Mutating a minibinder against a Derxia cupin protein

The starting design is a helical minibinder of 72 residues that lays its first two helices against the strands of a cupin domain-containing protein from Derxia.

Target sequence: MPDTFPDLFWTSASNPASGWTPLRYTLDGAEHEFGEYTLLRERGSEGSVLQVGVWRCDKLGDTPFASEDGDETFLLLEGELLITEVASGRRHHYRAGDICTWTKGTRTVWTLTVPVRKMFVIADPAPVSP

Starting design: HLSEKEKERMKQRLVSALQNALENGMNPEQIDGFAEAFQALGGILQGDDSPESADRYYRAVANFLQAIFDAQ

Co-folded model of the target and the binder:
């Protein structure tokens, strides 16, 4: 039954609920709350972002999303997930064990039919600054 | 170019190393190494399987494993 990172990943920490931050953002004038995350590390220099963490969501249904902090690569730890690109309508199905990457700012709709957990890296390849 | 079996092997190796590192808590060098390897693998799995991309992945995994070893 348990064949994923989630239990092992968080067993050395306090209660998972006490370490989780709701993911909130505004997209097209509408506010969203879409799961919650915890960071193992957030390291940035001026003009750069590097976030490593775990995200989980038990809210089923469709939620619009775009990763505005940077390019996101994630490993699906639990569940399955449909991501639909808004511009093309192209659909991508992921199951536990799948790894994928998404370019910063890509407008998507995430469809959950079961609870999902993922481990992610978000990095911003700063466009000009330094 | 990389076969699907090779890509699966790359994935299994990185995930196993991550599990090991998480059991002991990851320090910044381990986190940086993991993040680099993970991003490289993401690109490879989405079709960027050039020799340069594979080399970047293997260098990053080696650095990650070295950081794990150095922390012992």
């Amino acid at each position: 039954m348990p064949d994923t990172f989630p239990d092992l990943f968080w067993t050395s920490a306090s209660n998972p609920a006490s370490g989780w931050t709701p993911l909130r953002y505004t997209l097209d004038g509408a506010e969203h709350e879409f799961g919650e995350y915890t960071l193992l590390r957030e390291r940035g220099s001026e003009g750069s972002v590097l976030q490593v963490g775990v995200w989980r969501c038990d809210k089923l249904g469709d939620t619009p999303f775009a990763s505005e902090d940077g390019d996101e690569t994630f490993l699906l730890l639990e569940g399955e997930l449909l991501i639909t690109e808004v511009a093309s309508g192209r659909r991508h199905h992921y199951r536990a064990g799948d790894i994928c990457t998404w370019t910063k700012g890509t407008r998507t709709v995430w469809t959950l039919t079961v609870p999902v957990r993922k481990m992610f890296v978000i990095a911003d390849p700063a466009p000009v600054s330094p | 170019h990389l076969s699907e079996k090779e890509k699966e092997r790359m994935k299994q190796r990185l995930v196993s190393a991550l599990q090991n590192a998480l059991e002991n808590g990851m320090n910044p060098e381990q986190i940086d190494g993991f993040a680099e390897a993970f991003q490289a693998l993401g690109g490879i799995l989405q079709g960027d399987d050039s020799p340069e991309s594979a080399d970047r992945y293997y260098r990053a995994v080696a650095n990650f494993l070295q950081a794990i070893f150095d922390a012992q």

Every structure and outcome here is a computer's prediction of the interface, and none is a laboratory measurement.

Helix 2 supplies much of the contact. Its F38 lies among the target's T73, F74, L75, I99 and V121, and its D32 forms a salt bridge with target R41. From helix 1, K11 hydrogen-bonds to the backbone of target G97. Mutations are always in the binder.

What does I31N do to the starting design? I31, in helix 2, rests on the target's R41 and V52.

Result: It underperforms by a wide margin in silico, and no reliable pose emerges. Polar asparagine is probably a poor substitute for isoleucine against valine and the hydrocarbon stem of arginine.

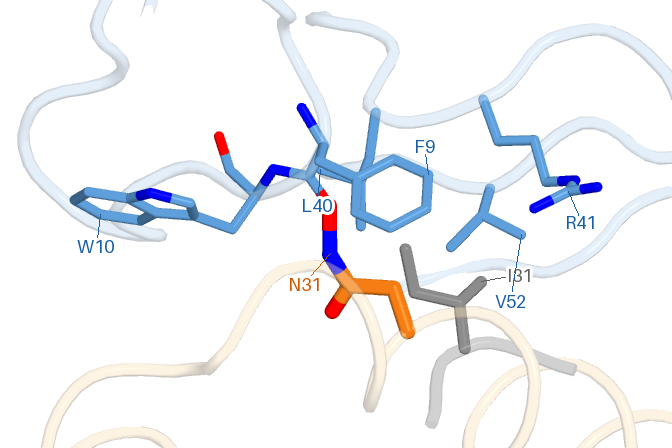
I31N near target L40, R41 and V52, with the old side chain gray, the new one orange and target residues blue. These views use one predicted model apiece and draw its polar contacts as dashes; only those that persist from model to model count as bonds in the text.

How about V15K, in helix 1, where valine touches target F5?

Result: This design underperforms the start and cannot be placed with confidence. A charge is likely unwelcome against the aromatic ring and its greasy surroundings.

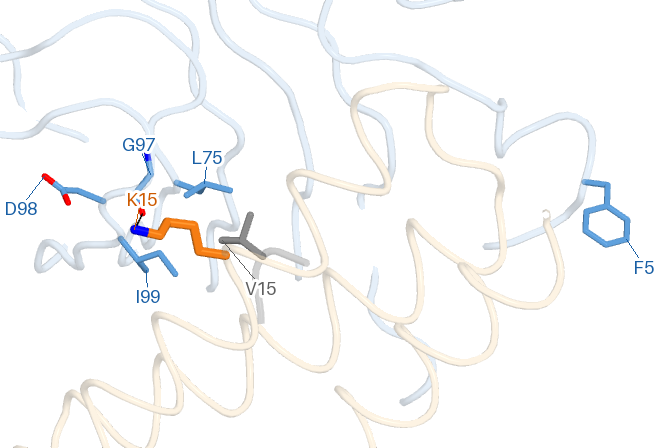
V15K near target F5, L75 and I99.

What if L22F, F38Y and Q39M come together? L22 grazes target L40, F38 occupies the patch around target L75, and Q39 leans on target V121.

Result: The trio falls far below the start in silico, with no dependable pose. Burying tyrosine's hydroxyl could be costly, but no mutation is tested alone.

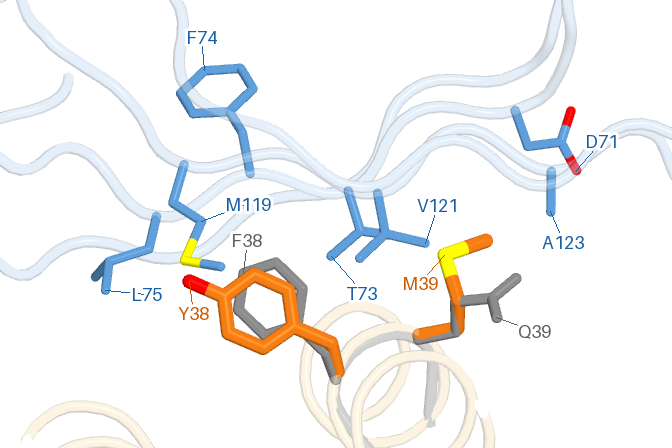
F38Y and Q39M overlaid on the earlier pose, near target T73, L75 and V121.

What happens with V15L, again at the contact with target F5?

Result: It greatly outperforms the start in silico and becomes the best design so far. Leucine keeps the F5 contact, while binder I31, F38 and Q46 gain target L40, M119 and C100, respectively. A longer nonpolar side chain, which also suits a helix better than valine, may seat the whole binder more snugly.

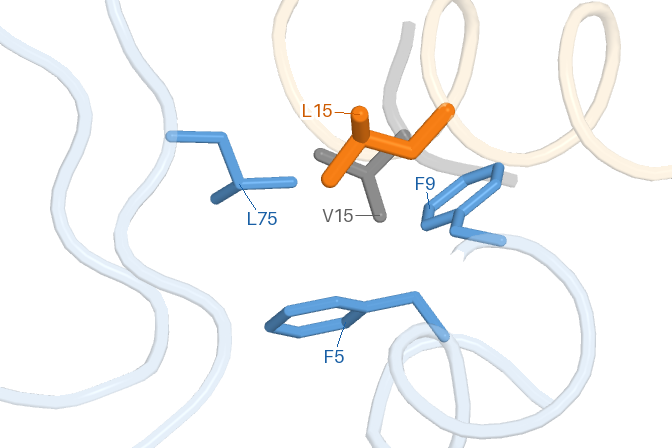
V15L near target F5, F9 and L75.

With L15 in place, how do L18F, F34Y and G42Q fare? L18 and F34 both touch target M119, and G42 skims target T73, I99 and T101.

Result: They heavily underperform the best design so far, leaving the pose uncertain. Each adds bulk at the interface, so crowding is plausible.

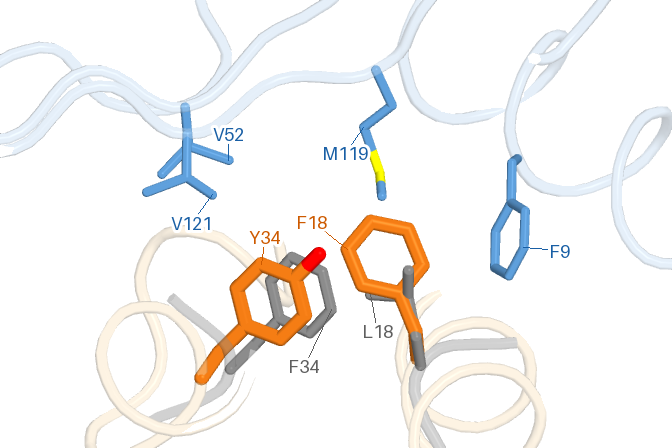
L18F and F34Y overlaid on the earlier pose, near target M119 and V121.

What about Q12E, L18Y, L22F and F34W? Q12 has no lasting contact, L22 meets target F9, and L18 and F34 share target M119.

Result: In silico, the combination underperforms. Y18 moves to target L40, F22 reaches target A13 and L40, W34 stays on M119, and E12 remains free. Binder Q39 gains a hydrogen bond to the backbone of target D71. The larger rings find partners but may fit less well.

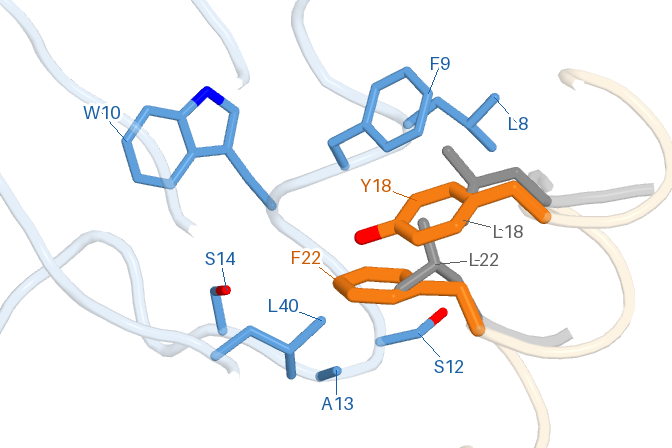
L22F and L18Y near target F9, A13 and L40.

What does Q39L do at the helix 2 contact with target V121?

Result: The design underperforms the best so far. Leucine still touches V121, and binder L15 gains target L75, but F38 loses target M119 and Q46 loses target C100. The branched side chain may nudge helix 2 out of place.

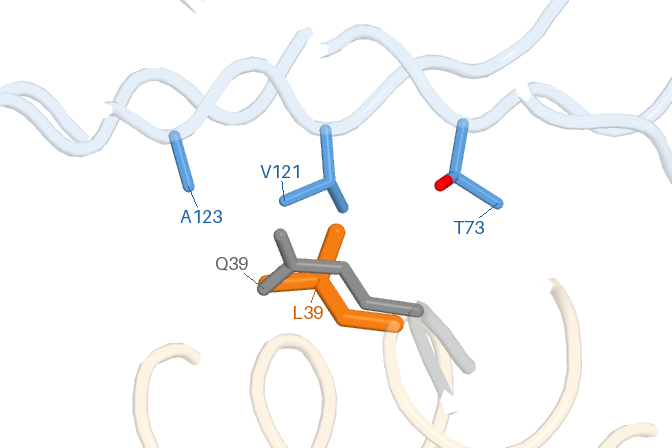
Q39L near target T73, V121 and A123.

And S53K, in helix 3, where serine has no regular contact with the target?

Result: It underperforms severely in silico, without a trustworthy pose. The contacts do not explain why.

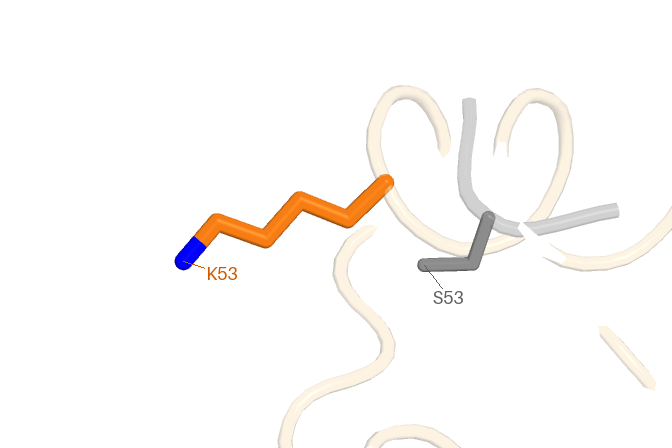
S53K, with no target residue close enough to draw.

What follows from F38L, Y58D and N63R? F38 spans the target's T73, F74, L75, I99, M119 and V121, while the other two sit in helix 3 without steady contacts.

Result: This design outperforms the best so far, and all three mutations carry forward. L38 releases M119 and V121 but keeps the rest; D58 and R63 stay unengaged. Binder K11 gains a salt bridge with target D98, L15 reaches target L75, and D32 packs more against target R41, though Q46 loses target C100. The smaller leucine may let the helices settle, but the credit belongs to the set.

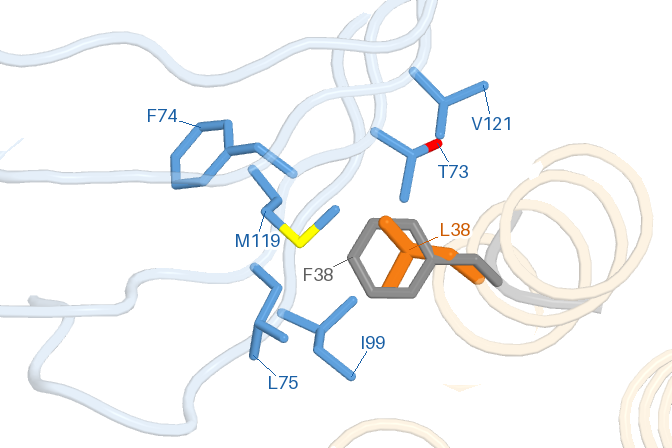
F38L near target T73, F74, L75 and I99.

How do L18A, N20E, S53I and Y57F affect that design? L18 lies against target F5 and M119, and the others have no consistent partner.

Result: Together they outperform it in silico, giving a new best design so far. A18 only brushes target L75 and M119, the other three remain free, and the pose shifts. Binder L15 trades target F5 for L77 and G97, and Q19 hydrogen-bonds to the L77 backbone. Binder P28 leaves target R41, and Q46 loses its hydrogen bond to target T101. Alanine may make room for this shift, though its effect is not isolated.

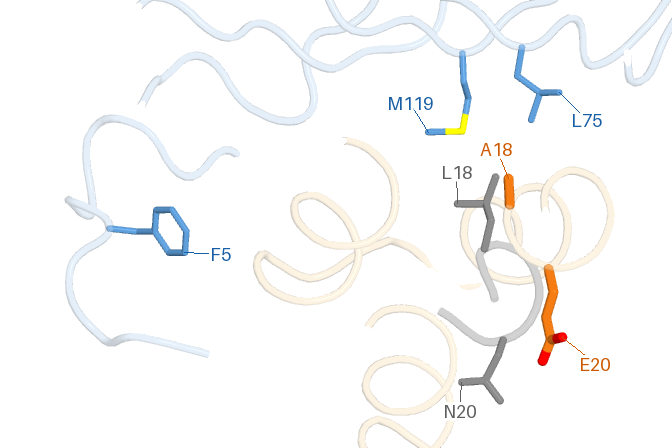
L18A and N20E, with target F5, L75 and M119.

Keeping those four, what do E29K, L38M and Q39M bring? E29 has no steady partner, L38 sits in the patch around target L75, and Q39 touches target V121.

Result: They underperform markedly. M38 adds V121, M39 adds target L50 and A123, and K29 stays free. Meanwhile binder K11 loses its salt bridge, and L15 and Q19 lose target L77. Extra packing on helix 2 seems to come at the expense of helix 1.

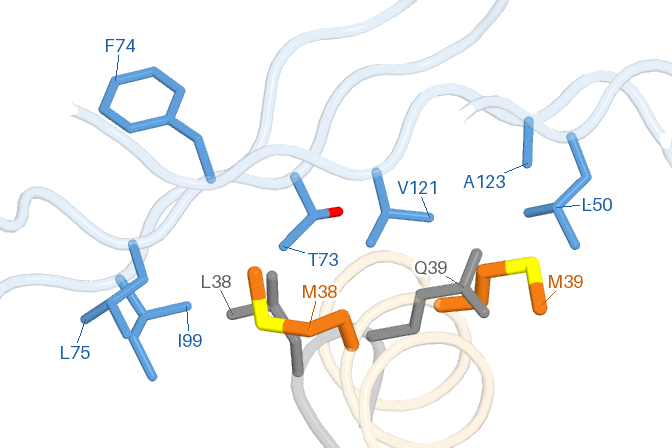
L38M and Q39M near target L50, L75, V121 and A123.

What of K11R, L15E and M26F? K11 pairs with target D98, L15 covers target L75, L77 and G97, and M26, in the loop, touches target M119.

Result: In silico, this design falls far short of the best so far. The pose moves, R11 lies on target G97 and I99 without the salt bridge, and E15 and binder Q19 lose L77. F26 adds target L40 and a backbone hydrogen bond with target T11. Charge at position 15 is a likely culprit, as with V15K.

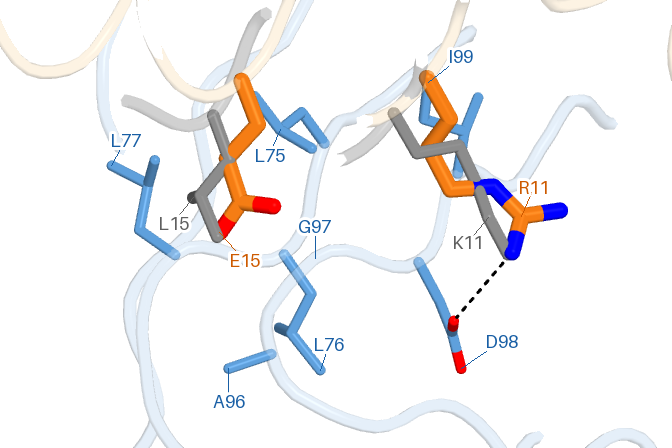
L15E and K11R near target L75, L77, G97 and D98.

How will Q12S, N27F, P28V and Q39M do? Q12 and N27 make glancing contact with target G97 and W10, respectively; P28 rests on W10, and Q39 on target V121.

Result: The set underperforms by a long way. S12 has no steady contact, F27 takes target L8 and W10, V28 moves to target F9 and R41, and M39 adds target T73. These contacts do not explain the drop, though losing proline may matter.

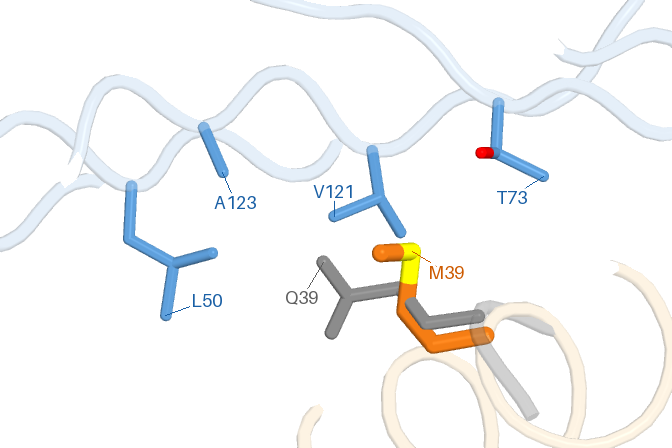
Q39M near target T73 and V121.

What does L38H alone do, where leucine meets the target's T73, F74, L75 and I99?

Result: It underperforms sharply in silico, and no convincing pose appears. A polar ring probably suits this largely hydrophobic patch poorly.

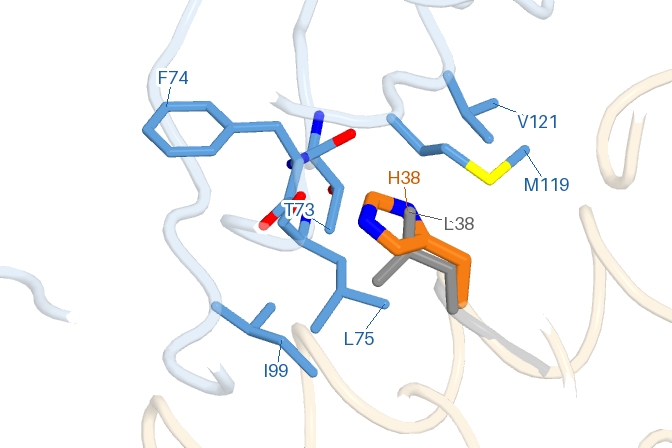
L38H overlaid on the earlier pose, near target F74, L75 and I99.

What about K11R, L22M, M26R and P28F? K11 pairs with target D98, L22 touches target V54 and M119, M26 shares M119, and P28 meets target W10.

Result: The design greatly underperforms, with no secure placement. Several contacts are disturbed at once, so the cause stays open.

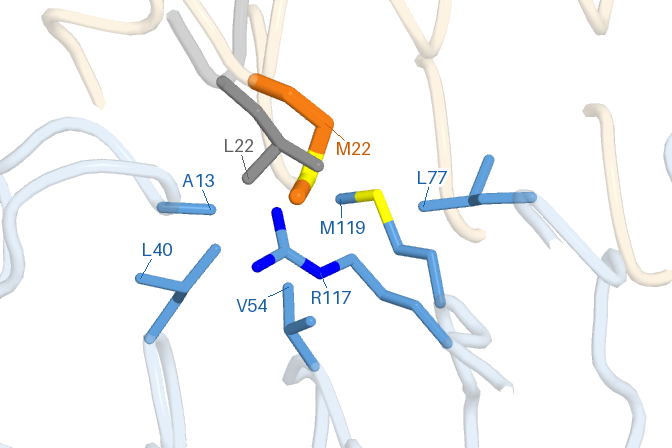
L22M near target V54, L77 and M119.

How does P28D fare alone, replacing the proline that starts helix 2 against target W10?

Result: It ranks far below the best design so far in silico. Aspartate leaves W10, touches target A13 and forms a salt bridge with target R41. That bridge apparently cannot replace proline's rigidity or its fit against tryptophan.

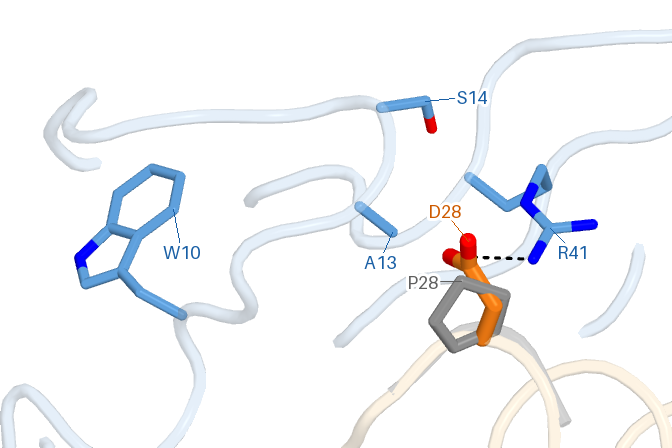
P28D near target W10, A13 and R41.

What if L38F returns the original residue to the patch of target T73, F74, L75 and I99?

Result: The reversal underperforms badly and yields no reliable pose. Phenylalanine was accommodated earlier, so the shifted arrangement may leave too little room for it.

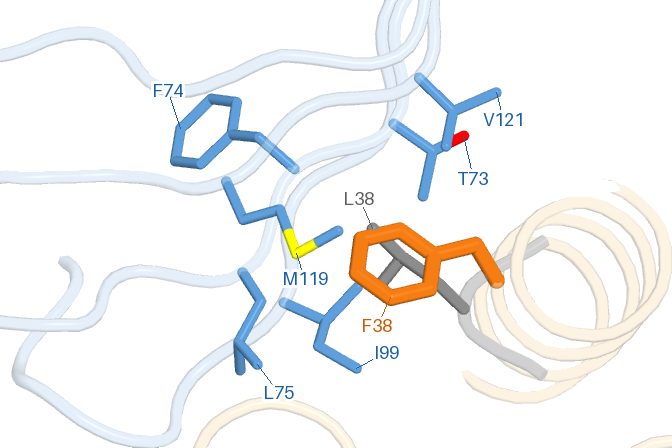
L38F near target F74, L75 and I99.

What does Q12E do by itself, where glutamine just grazes target G97?

Result: It performs about level with the best design so far in silico and is not kept. Glutamate makes no steady contact, suggesting that this position contributes little.

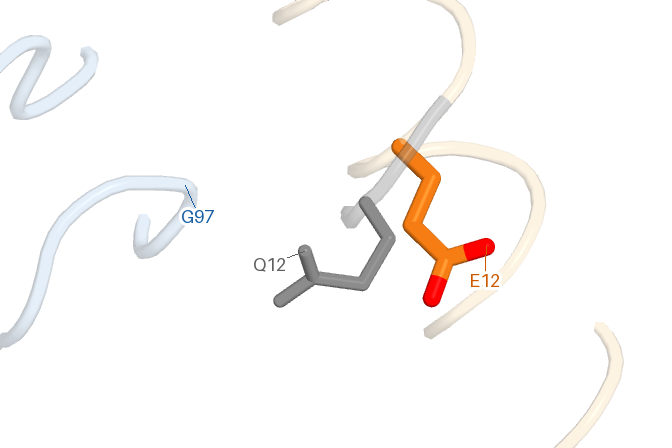
Q12E beside target G97.

The best design overall carries V15L, L18A, N20E, F38L, S53I, Y57F, Y58D and N63R. It far outperforms the start in silico, with a confidently predicted interface.

Final design: HLSEKEKERMKQRLLSAAQEALENGMNPEQIDGFAEALQALGGILQGDDSPEIADRFDRAVARFLQAIFDAQ

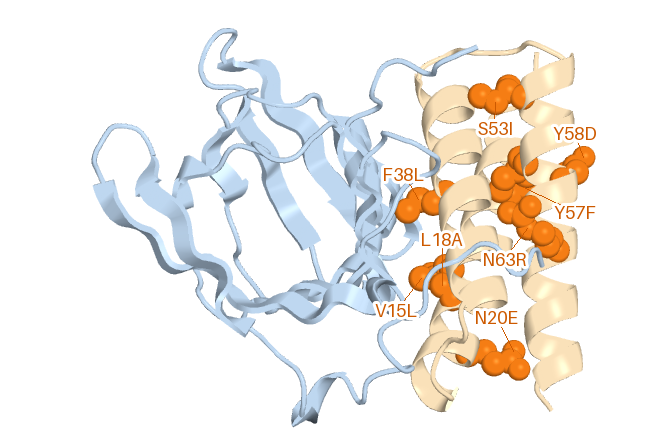
The final complex, with the target pale blue, the binder pale orange and mutated side chains as orange spheres.

For this target, the predictions favor nonpolar side chains of moderate size on the exposed strands. Binder L15 covers target L75 and L77, L38 sits by target F74, L75 and I99, and I31 meets target L40, R41 and V52. Binder L22, M26 and F34 gather around target M119, while L41 and L45 cover target I99. Proline is preferred at 28, against target W10, and glutamine at 39. A small residue at 18 accompanies the best pose, though only tested alongside other mutations.

Around that core, the favored design pairs binder K11 with target D98 and binder D32 with target R41, and its Q19 hydrogen-bonds to the backbone of target L77. The predictions discourage charge at 15, aspartate at 28, polar residues at 31 and 38, lysine at 53, and a ring at 38 in the final pose. Added contacts alone are a poor guide, since several designs gain them and still underperform.